# Designing a minibinder for prefoldin subunit 3

The target is prefoldin subunit 3 from Bilateria.

Target sequence: MTTTNDSNKSDGMKNSLGIPSAIFLEDVDNFMRQEENQENAEVVLRRLDEQHSKYKFMEMNLFRKKRTLKRQIPDIKTSLDMLKLLKAKQDSEDTVDTQFMLCDDLYVKAKVPPTNKVGLWLGANVMLEYTLQDAEALLSKNLQTATKNLNQLENDLDFLRDQLTTTEVNMARVYNWDVKRRSAEKERSAPTL

Starting binder: QLFLFPLFAREKDGKLYIKFMAFPSESDYKRFLRENGLLDDDDDDDDSPFLVFFVEVEIPLSQ

Co-folded model of the target and the binder:
């Protein structure tokens, strides 16, 4: 399944979703001397900026998914609560006499007959009929899946936030390395008195 | 609390009968409205199935 291939490198490990880890630059001097970096801060900062943008894009997509899940879960719970009520009334076989407001200060009586079937709206103007038991089973599974996905998504967002922070710190460290390097070159060239 | 969408009405024996689609949550009701072109607010990418059932209401026309 998974191949171990880069355990010899200091750039770290991927999380379970394959999102690459940002590696904190403890030794900036050594990092900048690597062949691909060639002591060129402009090249390195551009790469880090691209990496930062990639993490931001992933973060944005996960925020959109989180918003959807945050709406779905309460809705599924409300539907399951309604199914529980309908099952209780199915067992009694009584109509429900209730009132609802038709307009300001006008209430009407309603009779809701017991039912053993409900609809699930699938989208695109498709509704399928289900027994109360089958609808409950499907919605319970969807709730479990949505809850699990939300938990994983929140973990992924926490991971991305750490990667963004690490990348931003690395950019600052490379920038400061370059400033120090340029200042040291300037002092060696300056006249002494 | 139910969110009701009227389907049709009929009158019989001095009583009005109105059939509704009933939705357990406001957001599912709004998703139904959006799919049918009756609401034009911000869209959501929520495609999950949701519960619908039917309620018939009897309204006496006198008294």
């Amino acid at each position: 399944m998974t191949t171990t291939n880069d355990s010899n490198k200091s750039d770290g490990m991927k999380n379970s979703l394959g999102i690459p880890s940002a590696i904190f630059l403890e030794d900036v001097d050594n990092f900048m001397r690597q062949e691909e970096n060639q002591e060129n801060a402009e090249v390195v900062l551009r790469r880090l900026d691209e990496q930062h943008s990639k993490y931001k894009f992933m973060e944005m997509n996960l925020f959109r998914k989180k918003r959807t899940l945050k709406r779905q879960i309460p809705d599924i719970k409300t539907s399951l609560d309604m199914l529980k009520l309908l099952k209780a009334k199915q067992d009694s076989e009584d109509t429900v006499d209730t009132q609802f407001m038709l307009c300001d200060d006008l209430y009407v009586k309603a009779k809701v007959p017991p039912t053993n079937k409900v609809g699930l709206w699938l989208g695109a103007n498709v509704m399928l009929e289900y027994t109360l038991q089958d609808a409950e089973a499907l919605l319970s599974k969807n709730l479990q899946t949505a809850t699990k996905n939300l938990n994983q998504l929140e973990n992924d967002l926490d991971f991305l936030r750490d990667q963004l922070t690490t990348t931003e710190v690395n950019m600052a460290r490379v920038y400061n390395w370059d400033v120090k390097r340029r200042s040291a070159e300037k002092e060696r060239s300056a006249p002494t008195l | 609390q139910l969110f009701l969408f009227p389907l049709f009405a009929r009158e019989k024996d001095g009583k009005l009968y109105i059939k509704f689609m009933a939705f357990p949550s406001e957001s599912d009701y709004k998703r139904f409205l959006r799919e049918n072109g009756l609401l034009d607010d911000d869209d959501d990418d929520d495609d999950s199935p949701f519960l619908v059932f039917f309620v018939e209401v009897e309204i006496p026309l006198s008294q």

All structures and binding changes here are computed predictions, not experimental observations.

## Phe32Tyr + Asp44Glu

Problem: Binder Phe32 rests against target Trp121, and binder Asp44 forms a salt bridge with target Arg71. What does Phe32Tyr + Asp44Glu do?

Solution: Predicted binding is essentially unchanged, so the starting design stays. Both interactions survive, probably because one position remains aromatic and the other acidic.

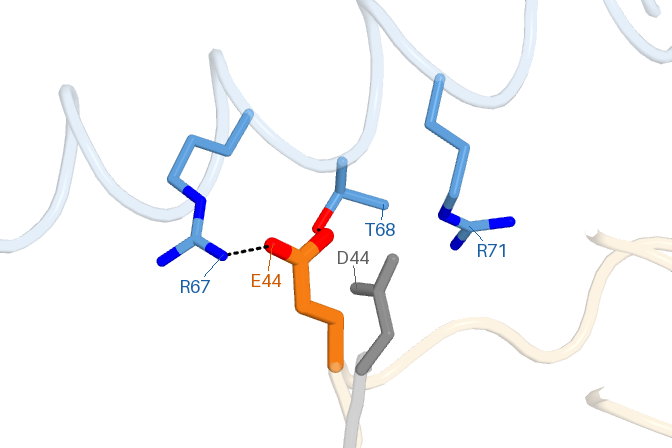
Asp44Glu near target Arg67, Thr68 and Arg71, with the old side chain gray, the new one orange and target residues blue. Dashes in these pictures mark polar contacts in a single prediction; the text goes by what most predictions agree on, which may be fewer bonds.

## Ser27Gly + Phe54Tyr

Problem: Binder Ser27 hydrogen-bonds to target Asp75, while Phe54 lies against the target's Met127. How does Ser27Gly + Phe54Tyr fare?

Solution: It is a better predicted binder and becomes the best design so far. Gly27 gives up the hydrogen bond, and Tyr54 keeps the Met127 contact. Binder Ser25 now packs against Asp75, and binder Ser48 hydrogen-bonds to target Gln72. Closer seating may help, but neither mutation can be credited alone.

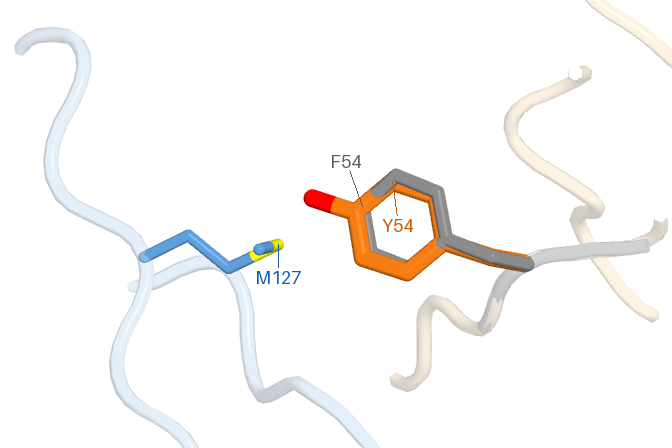
Phe54Tyr beside target Met127.

## Leu51Glu + Val52Thr

Problem: Binder Leu51 sits among target Ser79, Met82, Leu83, Val118 and Leu120. Its neighbor Val52 pairs backbones with target Gly119 and touches target Met127. What follows from Leu51Glu + Val52Thr?

Solution: The variant is a far poorer predicted binder and is dropped. No reliable bound arrangement emerges. Burying a charge in a largely hydrophobic pocket is a likely cost, though Thr52 may contribute.

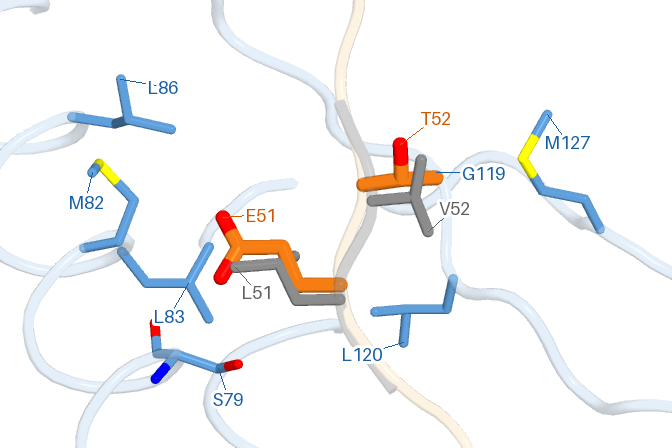
Leu51Glu + Val52Thr with target Ser79, Met82, Leu83, Leu86, Gly119, Leu120 and Met127.

## Met21Arg

Problem: Met21, on the binder's second strand, packs against target Trp121. What happens with Met21Arg?

Solution: It is predicted to bind much more weakly and is discarded. Arg21 leaves Trp121 and only grazes target Asp75 and Ser79, while binder Glu35 loses its hydrogen bond to the backbone of target Ala124. Nonpolar cover for the tryptophan seems to be traded for a charge without a firm partner.

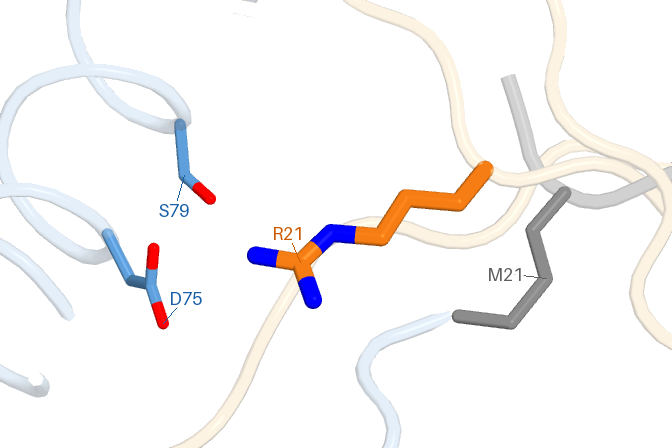
Met21Arg near target Asp75 and Ser79, with the old binder laid onto the new pose.

## Val52Tyr

Problem: Binder Val52 pairs with the backbone of target Gly119 and touches target Met127. How does Val52Tyr compare?

Solution: It performs about equally in silico and is not kept. Tyr52 preserves both interactions and adds packing on target Gly119 and Leu120. However, binder Leu51 loses target Met82, and binder Tyr54 loses Met127, so gains and losses may cancel.

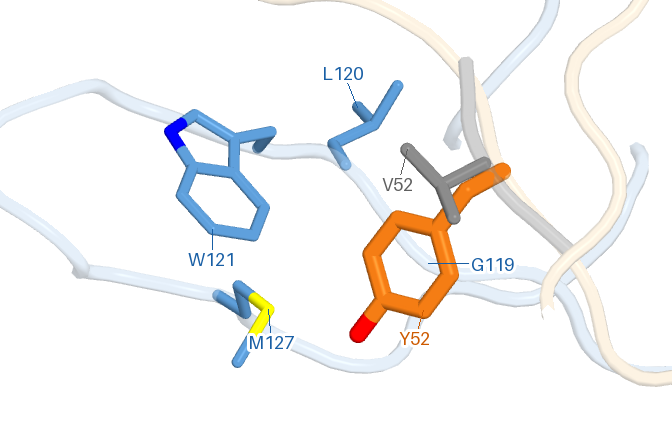
Val52Tyr with target Gly119, Leu120, Trp121 and Met127.

## Asn36Ala

Problem: Asn36, in the binder's helix, only brushes target Trp121 and Asn125. What is the effect of Asn36Ala?

Solution: Predicted binding holds level, and the mutation is left behind. Ala36 has no lasting target contact, while binder Glu35 gains a hydrogen bond to the Asn125 backbone. The asparagine apparently contributes little here.

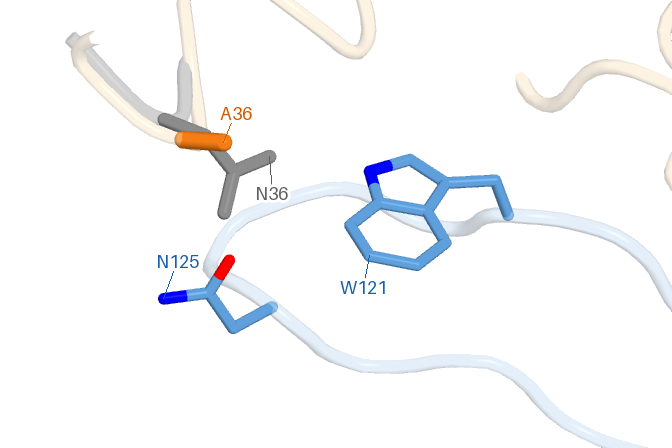
Asn36Ala near target Trp121 and Asn125.

## Glu58Asp

Problem: Binder Glu58 lies just within reach of target Lys109 and Lys111. What does Glu58Asp change?

Solution: The predicted complex is about as stable as before, so the best design so far stands. The shorter Asp58 makes no persistent contact, suggesting that the nearby positive charges offer little grip.

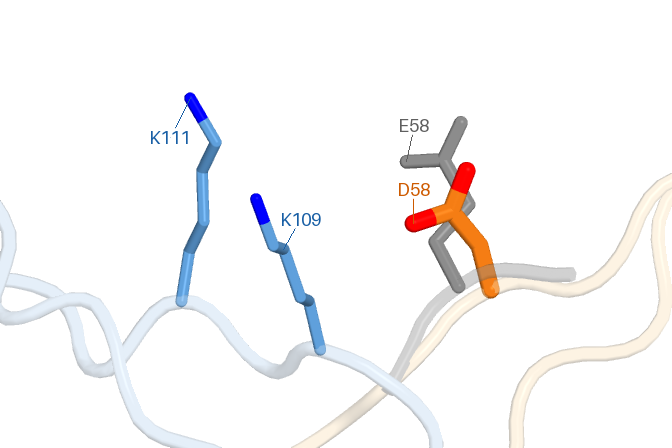
Glu58Asp near target Lys109 and Lys111.

## Leu2Phe + Arg31Pro + Asp44Asn + Leu51Tyr

Problem: Binder Leu2 touches target Met82, Arg31 lies near the like-charged target Arg71, Asp44 meets target Thr68, and Leu51 fills its pocket. How does Leu2Phe + Arg31Pro + Asp44Asn + Leu51Tyr perform?

Solution: It underperforms badly in silico and is rejected. The binder has no dependable placement. Proline could disrupt its helix and tyrosine could crowd the pocket, but these effects cannot be separated.

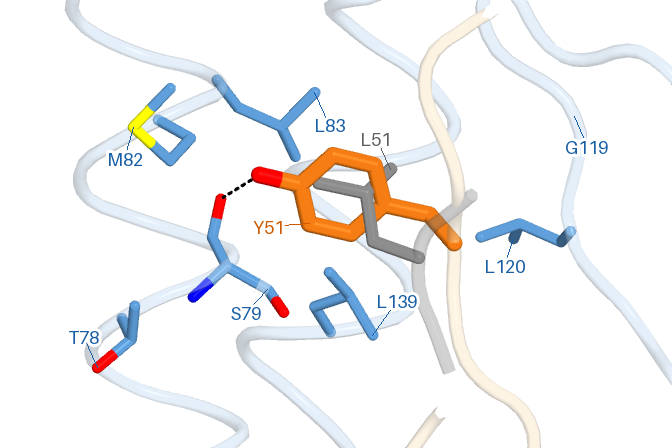
Leu51Tyr with target Thr78, Ser79, Met82, Leu83, Gly119, Leu120 and Leu139.

## Leu51Tyr + Glu58Gln

Problem: Binder Leu51 nestles between the target's helix and strand, whereas Glu58 skims target Lys109 and Lys111. What comes of Leu51Tyr + Glu58Gln?

Solution: The pair is predicted to destabilize the complex severely and is set aside. Again, the bound geometry is uncertain. Since position 58 tolerates aspartate, the bulky, hydroxyl-bearing Tyr51 is the likelier cause, although it is not tested alone.

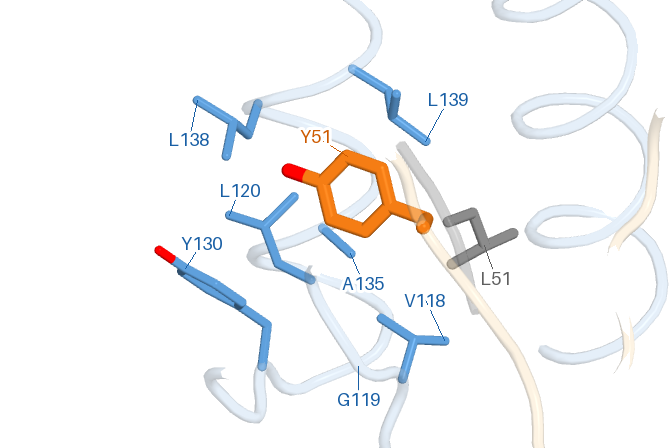
Leu51Tyr with target Val118, Gly119, Leu120, Tyr130, Ala135, Leu138 and Leu139.

## Val55Ala

Problem: In the best design so far, Val55 on the binder's third strand has no consistent target contact. What does Val55Ala do?

Solution: It is predicted to bind more tightly and is carried forward. Ala55 only lightly meets target Ala110, Lys111 and Val112. Elsewhere, binder Leu2, Phe20 and Phe53 gain packing on target Thr98, Phe100 and Val112, respectively, although binder Tyr54 loses target Met127. A smaller side chain may let the surrounding surfaces close together.

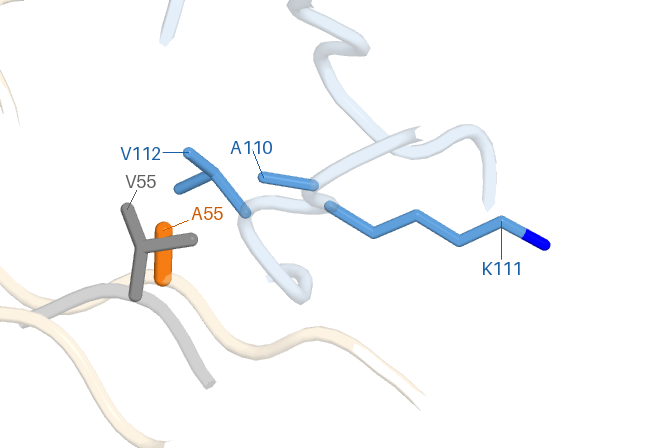
Val55Ala beside target Ala110, Lys111 and Val112.

## Leu2Val + Gly27Ala

Problem: Binder Leu2 now spans target Met82 and Thr98, and Gly27 hardly touches target Asp75. Where does Leu2Val + Gly27Ala lead?

Solution: The result is a much poorer predicted binder, which is dropped. Val2 retains Thr98 but loses Met82. Ala27 stays marginal, while binder Ser25 loses its contacts with target Asp75 and Thr78, including a hydrogen bond. Shorter reach at position 2, added bulk at 27, or both may unseat this region.

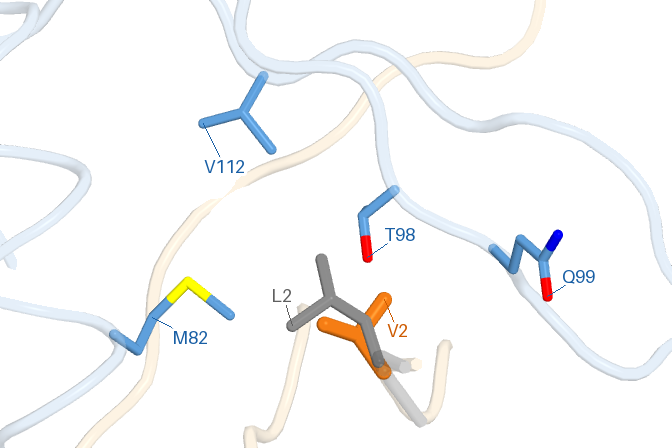
Leu2Val with target Met82, Thr98, Gln99 and Val112.

## Phe32Asp + Pro49Tyr + Phe53Ile + Ala55Asp

Problem: Binder Phe32 touches target Trp121, Pro49 meets target Leu122 and Leu138, Phe53 contacts target Met82 and Val112, and Ala55 grazes target Ala110 through Val112. What about Phe32Asp + Pro49Tyr + Phe53Ile + Ala55Asp?

Solution: Predicted binding is far weaker, and the variant is discarded. No trustworthy complex is modelled. Acids beside nonpolar surfaces are plausible liabilities, but the changes at 49 and 53 could matter too.

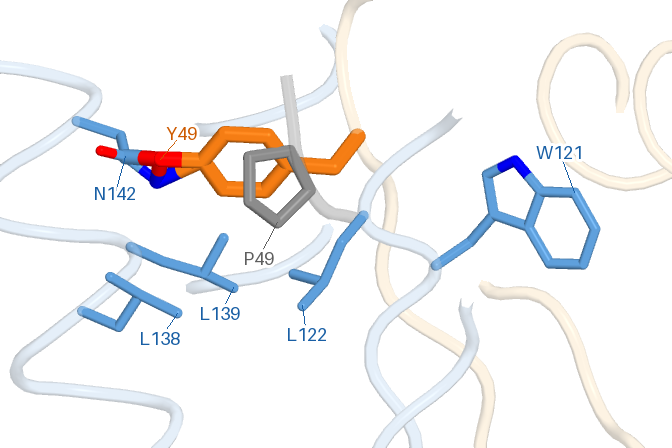
Pro49Tyr with target Trp121, Leu122, Leu138, Leu139 and Asn142.

## Phe8Asp + Gly27Ser + Asp41Pro + Ala55Val

Problem: Binder Phe8 and Asp41 have no regular target partners. Gly27 brushes target Asp75, and Ala55 brushes target Ala110 through Val112. How does Phe8Asp + Gly27Ser + Asp41Pro + Ala55Val compare?

Solution: It underperforms in silico and is not kept. Ser27 hydrogen-bonds to Asp75 and touches target Arg71, and Val55 packs on Val112. Yet binder Leu2, Ser25 and Ser48 lose target Thr98, Thr78 and Gln72, respectively. Reversing earlier mutations may spoil the overall fit, though Asp8 and Pro41, still without contacts, could affect the fold.

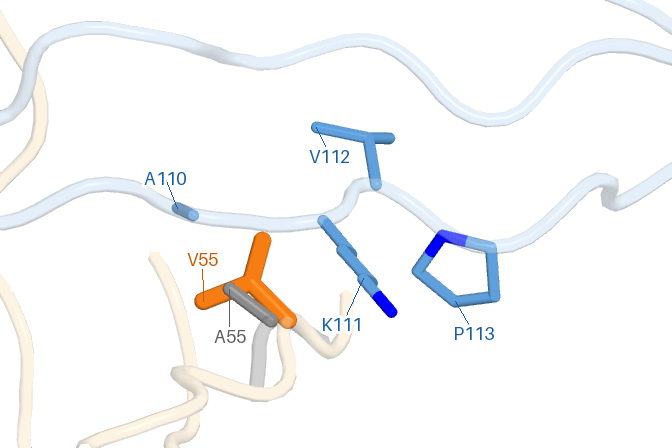
Ala55Val with target Ala110, Lys111, Val112 and Pro113.

## Ala55Gly

Problem: The methyl-bearing binder Ala55 sits lightly against target Ala110, Lys111 and Val112. What happens with Ala55Gly?

Solution: This is a poorer predicted binder, so alanine stays. Gly55 grazes target Lys111, Val112 and Pro113, and binder Phe20 shifts from target Phe100 to Ala110. Glycine may loosen the strand, leaving alanine as a compromise between flexibility and valine's bulk.

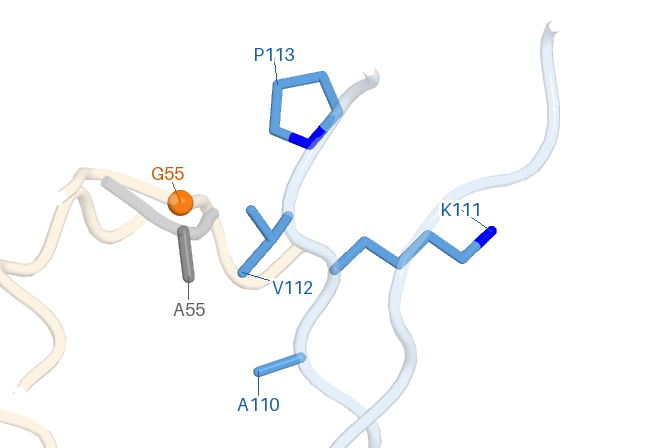
Ala55Gly with target Ala110, Lys111, Val112 and Pro113.

## Pro49Lys + Phe50His + Leu51Ser + Val52Ala

Problem: Binder Pro49 touches target Leu122 and Leu138, and Leu51 occupies its pocket. Phe50 and Val52 pair backbones with target Trp121 and Gly119, and pack on Trp121 and Met127. What does Pro49Lys + Phe50His + Leu51Ser + Val52Ala do?

Solution: It is predicted to destabilize the complex greatly and is rejected. The binder finds no convincing position, probably because this stretch loses so much hydrophobic surface. No single mutation can be blamed.

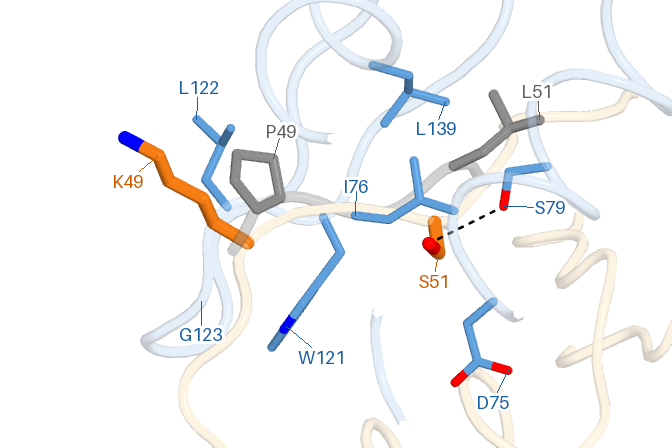
Leu51Ser and Pro49Lys with target Asp75, Ile76, Ser79, Trp121, Leu122, Gly123 and Leu139.

## Glu35Asp + Glu56Tyr + Val57Ala + Ile59Val

Problem: Binder Glu35 hydrogen-bonds to target Trp121 and the Ala124 backbone, also packing on Trp121 and Gly123. Binder Glu56 pairs backbones with target Lys111, Val57 touches target Val108 and Ala110, and Ile59 touches target Leu102. How does Glu35Asp + Glu56Tyr + Val57Ala + Ile59Val fare?

Solution: It outperforms in silico and becomes the best design so far. Asp35 keeps the hydrogen bonds and adds one to the target's Asn125 backbone. Tyr56 keeps the pairing and packs on target Pro113, Ala57 retains Ala110, and Val59 moves to Val108. Binder Pro6 also gains target Phe100. A snugger strand and a better-anchored helix may both help, but the credit belongs to the set.

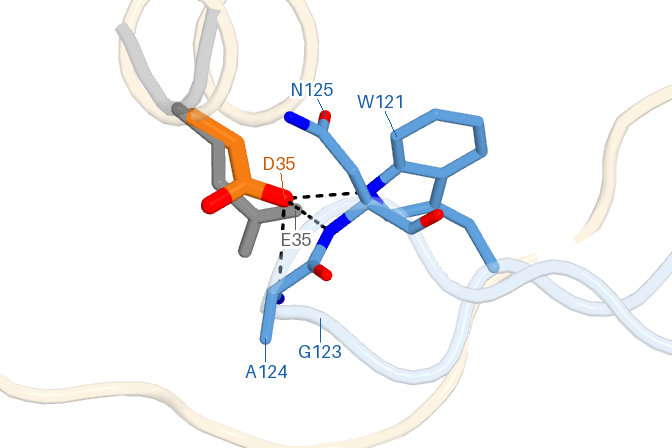
Glu35Asp with target Trp121, Gly123, Ala124 and Asn125.

## Leu51Phe

Problem: Binder Leu51 still contacts target Ser79, Met82, Leu83, Val118 and Leu120. What is the effect of Leu51Phe?

Solution: It is predicted to bind more weakly, so leucine remains. Phe51 keeps Val118 and Leu120 but leaves Ser79, Met82 and Leu83 for target Gly119, Tyr130, Ala135, Leu138 and Leu139. Binder Pro49 loses Leu138, and binder Phe53 loses target Val112. The pocket seems to select for shape as well as hydrophobicity.

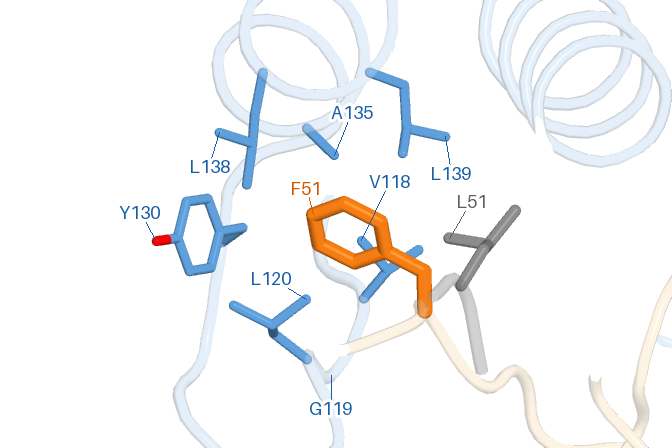
Leu51Phe with target Val118, Gly119, Leu120, Tyr130, Ala135, Leu138 and Leu139.

## Phe32Met

Problem: Binder Phe32 leans on target Trp121. What does Phe32Met change?

Solution: Predicted binding is about the same, and the mutation is not adopted. Met32 still packs on Trp121, suggesting that a sizeable nonpolar side chain suffices without a ring.

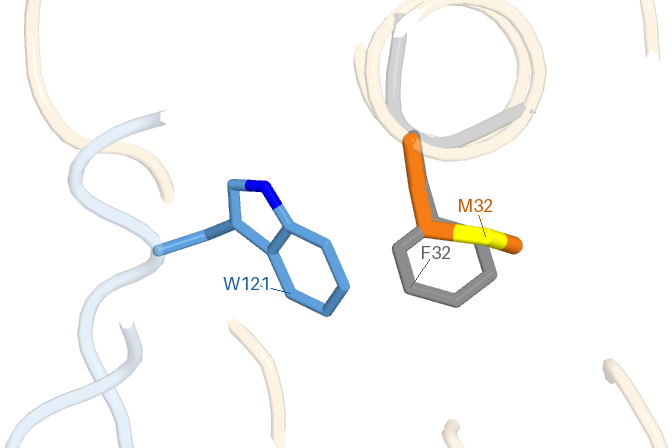
Phe32Met beside target Trp121.

## The resulting design

The overall best carries Ser27Gly + Phe54Tyr + Val55Ala + Glu35Asp + Glu56Tyr + Val57Ala + Ile59Val and is a far better predicted binder than the start.

Final sequence: QLFLFPLFAREKDGKLYIKFMAFPSEGDYKRFLRDNGLLDDDDDDDDSPFLVFYAYAEVPLSQ

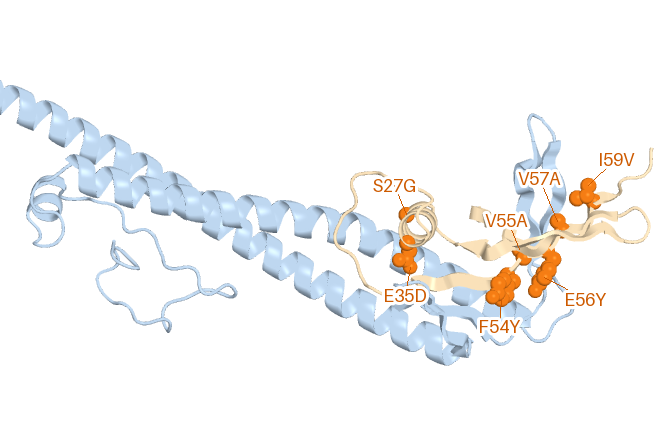
The final complex, with the target pale blue, the binder pale orange and side chains that differ from the start as orange spheres.

## What this target wants

The predictions favor a binder strand whose positions 50, 52 and 56 pair with the backbone of target Trp121, Gly119 and Lys111. Leucine suits binder position 51, between the target's helix and strand. Target Trp121 favors nonpolar cover from binder Met21, Phe50 and position 32, where phenylalanine, tyrosine and methionine all serve. Alanine is the preferred size at binder position 55.

Binder Leu2, Gly27, Asp35, Tyr54, Tyr56, Ala57 and Val59 are supported only through combined mutations. Binder position 58 appears tolerant.

The predictions argue against arginine at binder position 21, glycine or valine at 55, and phenylalanine at 51. Every variant with a polar or charged residue at 51 also fares far worse in silico, though always alongside other mutations.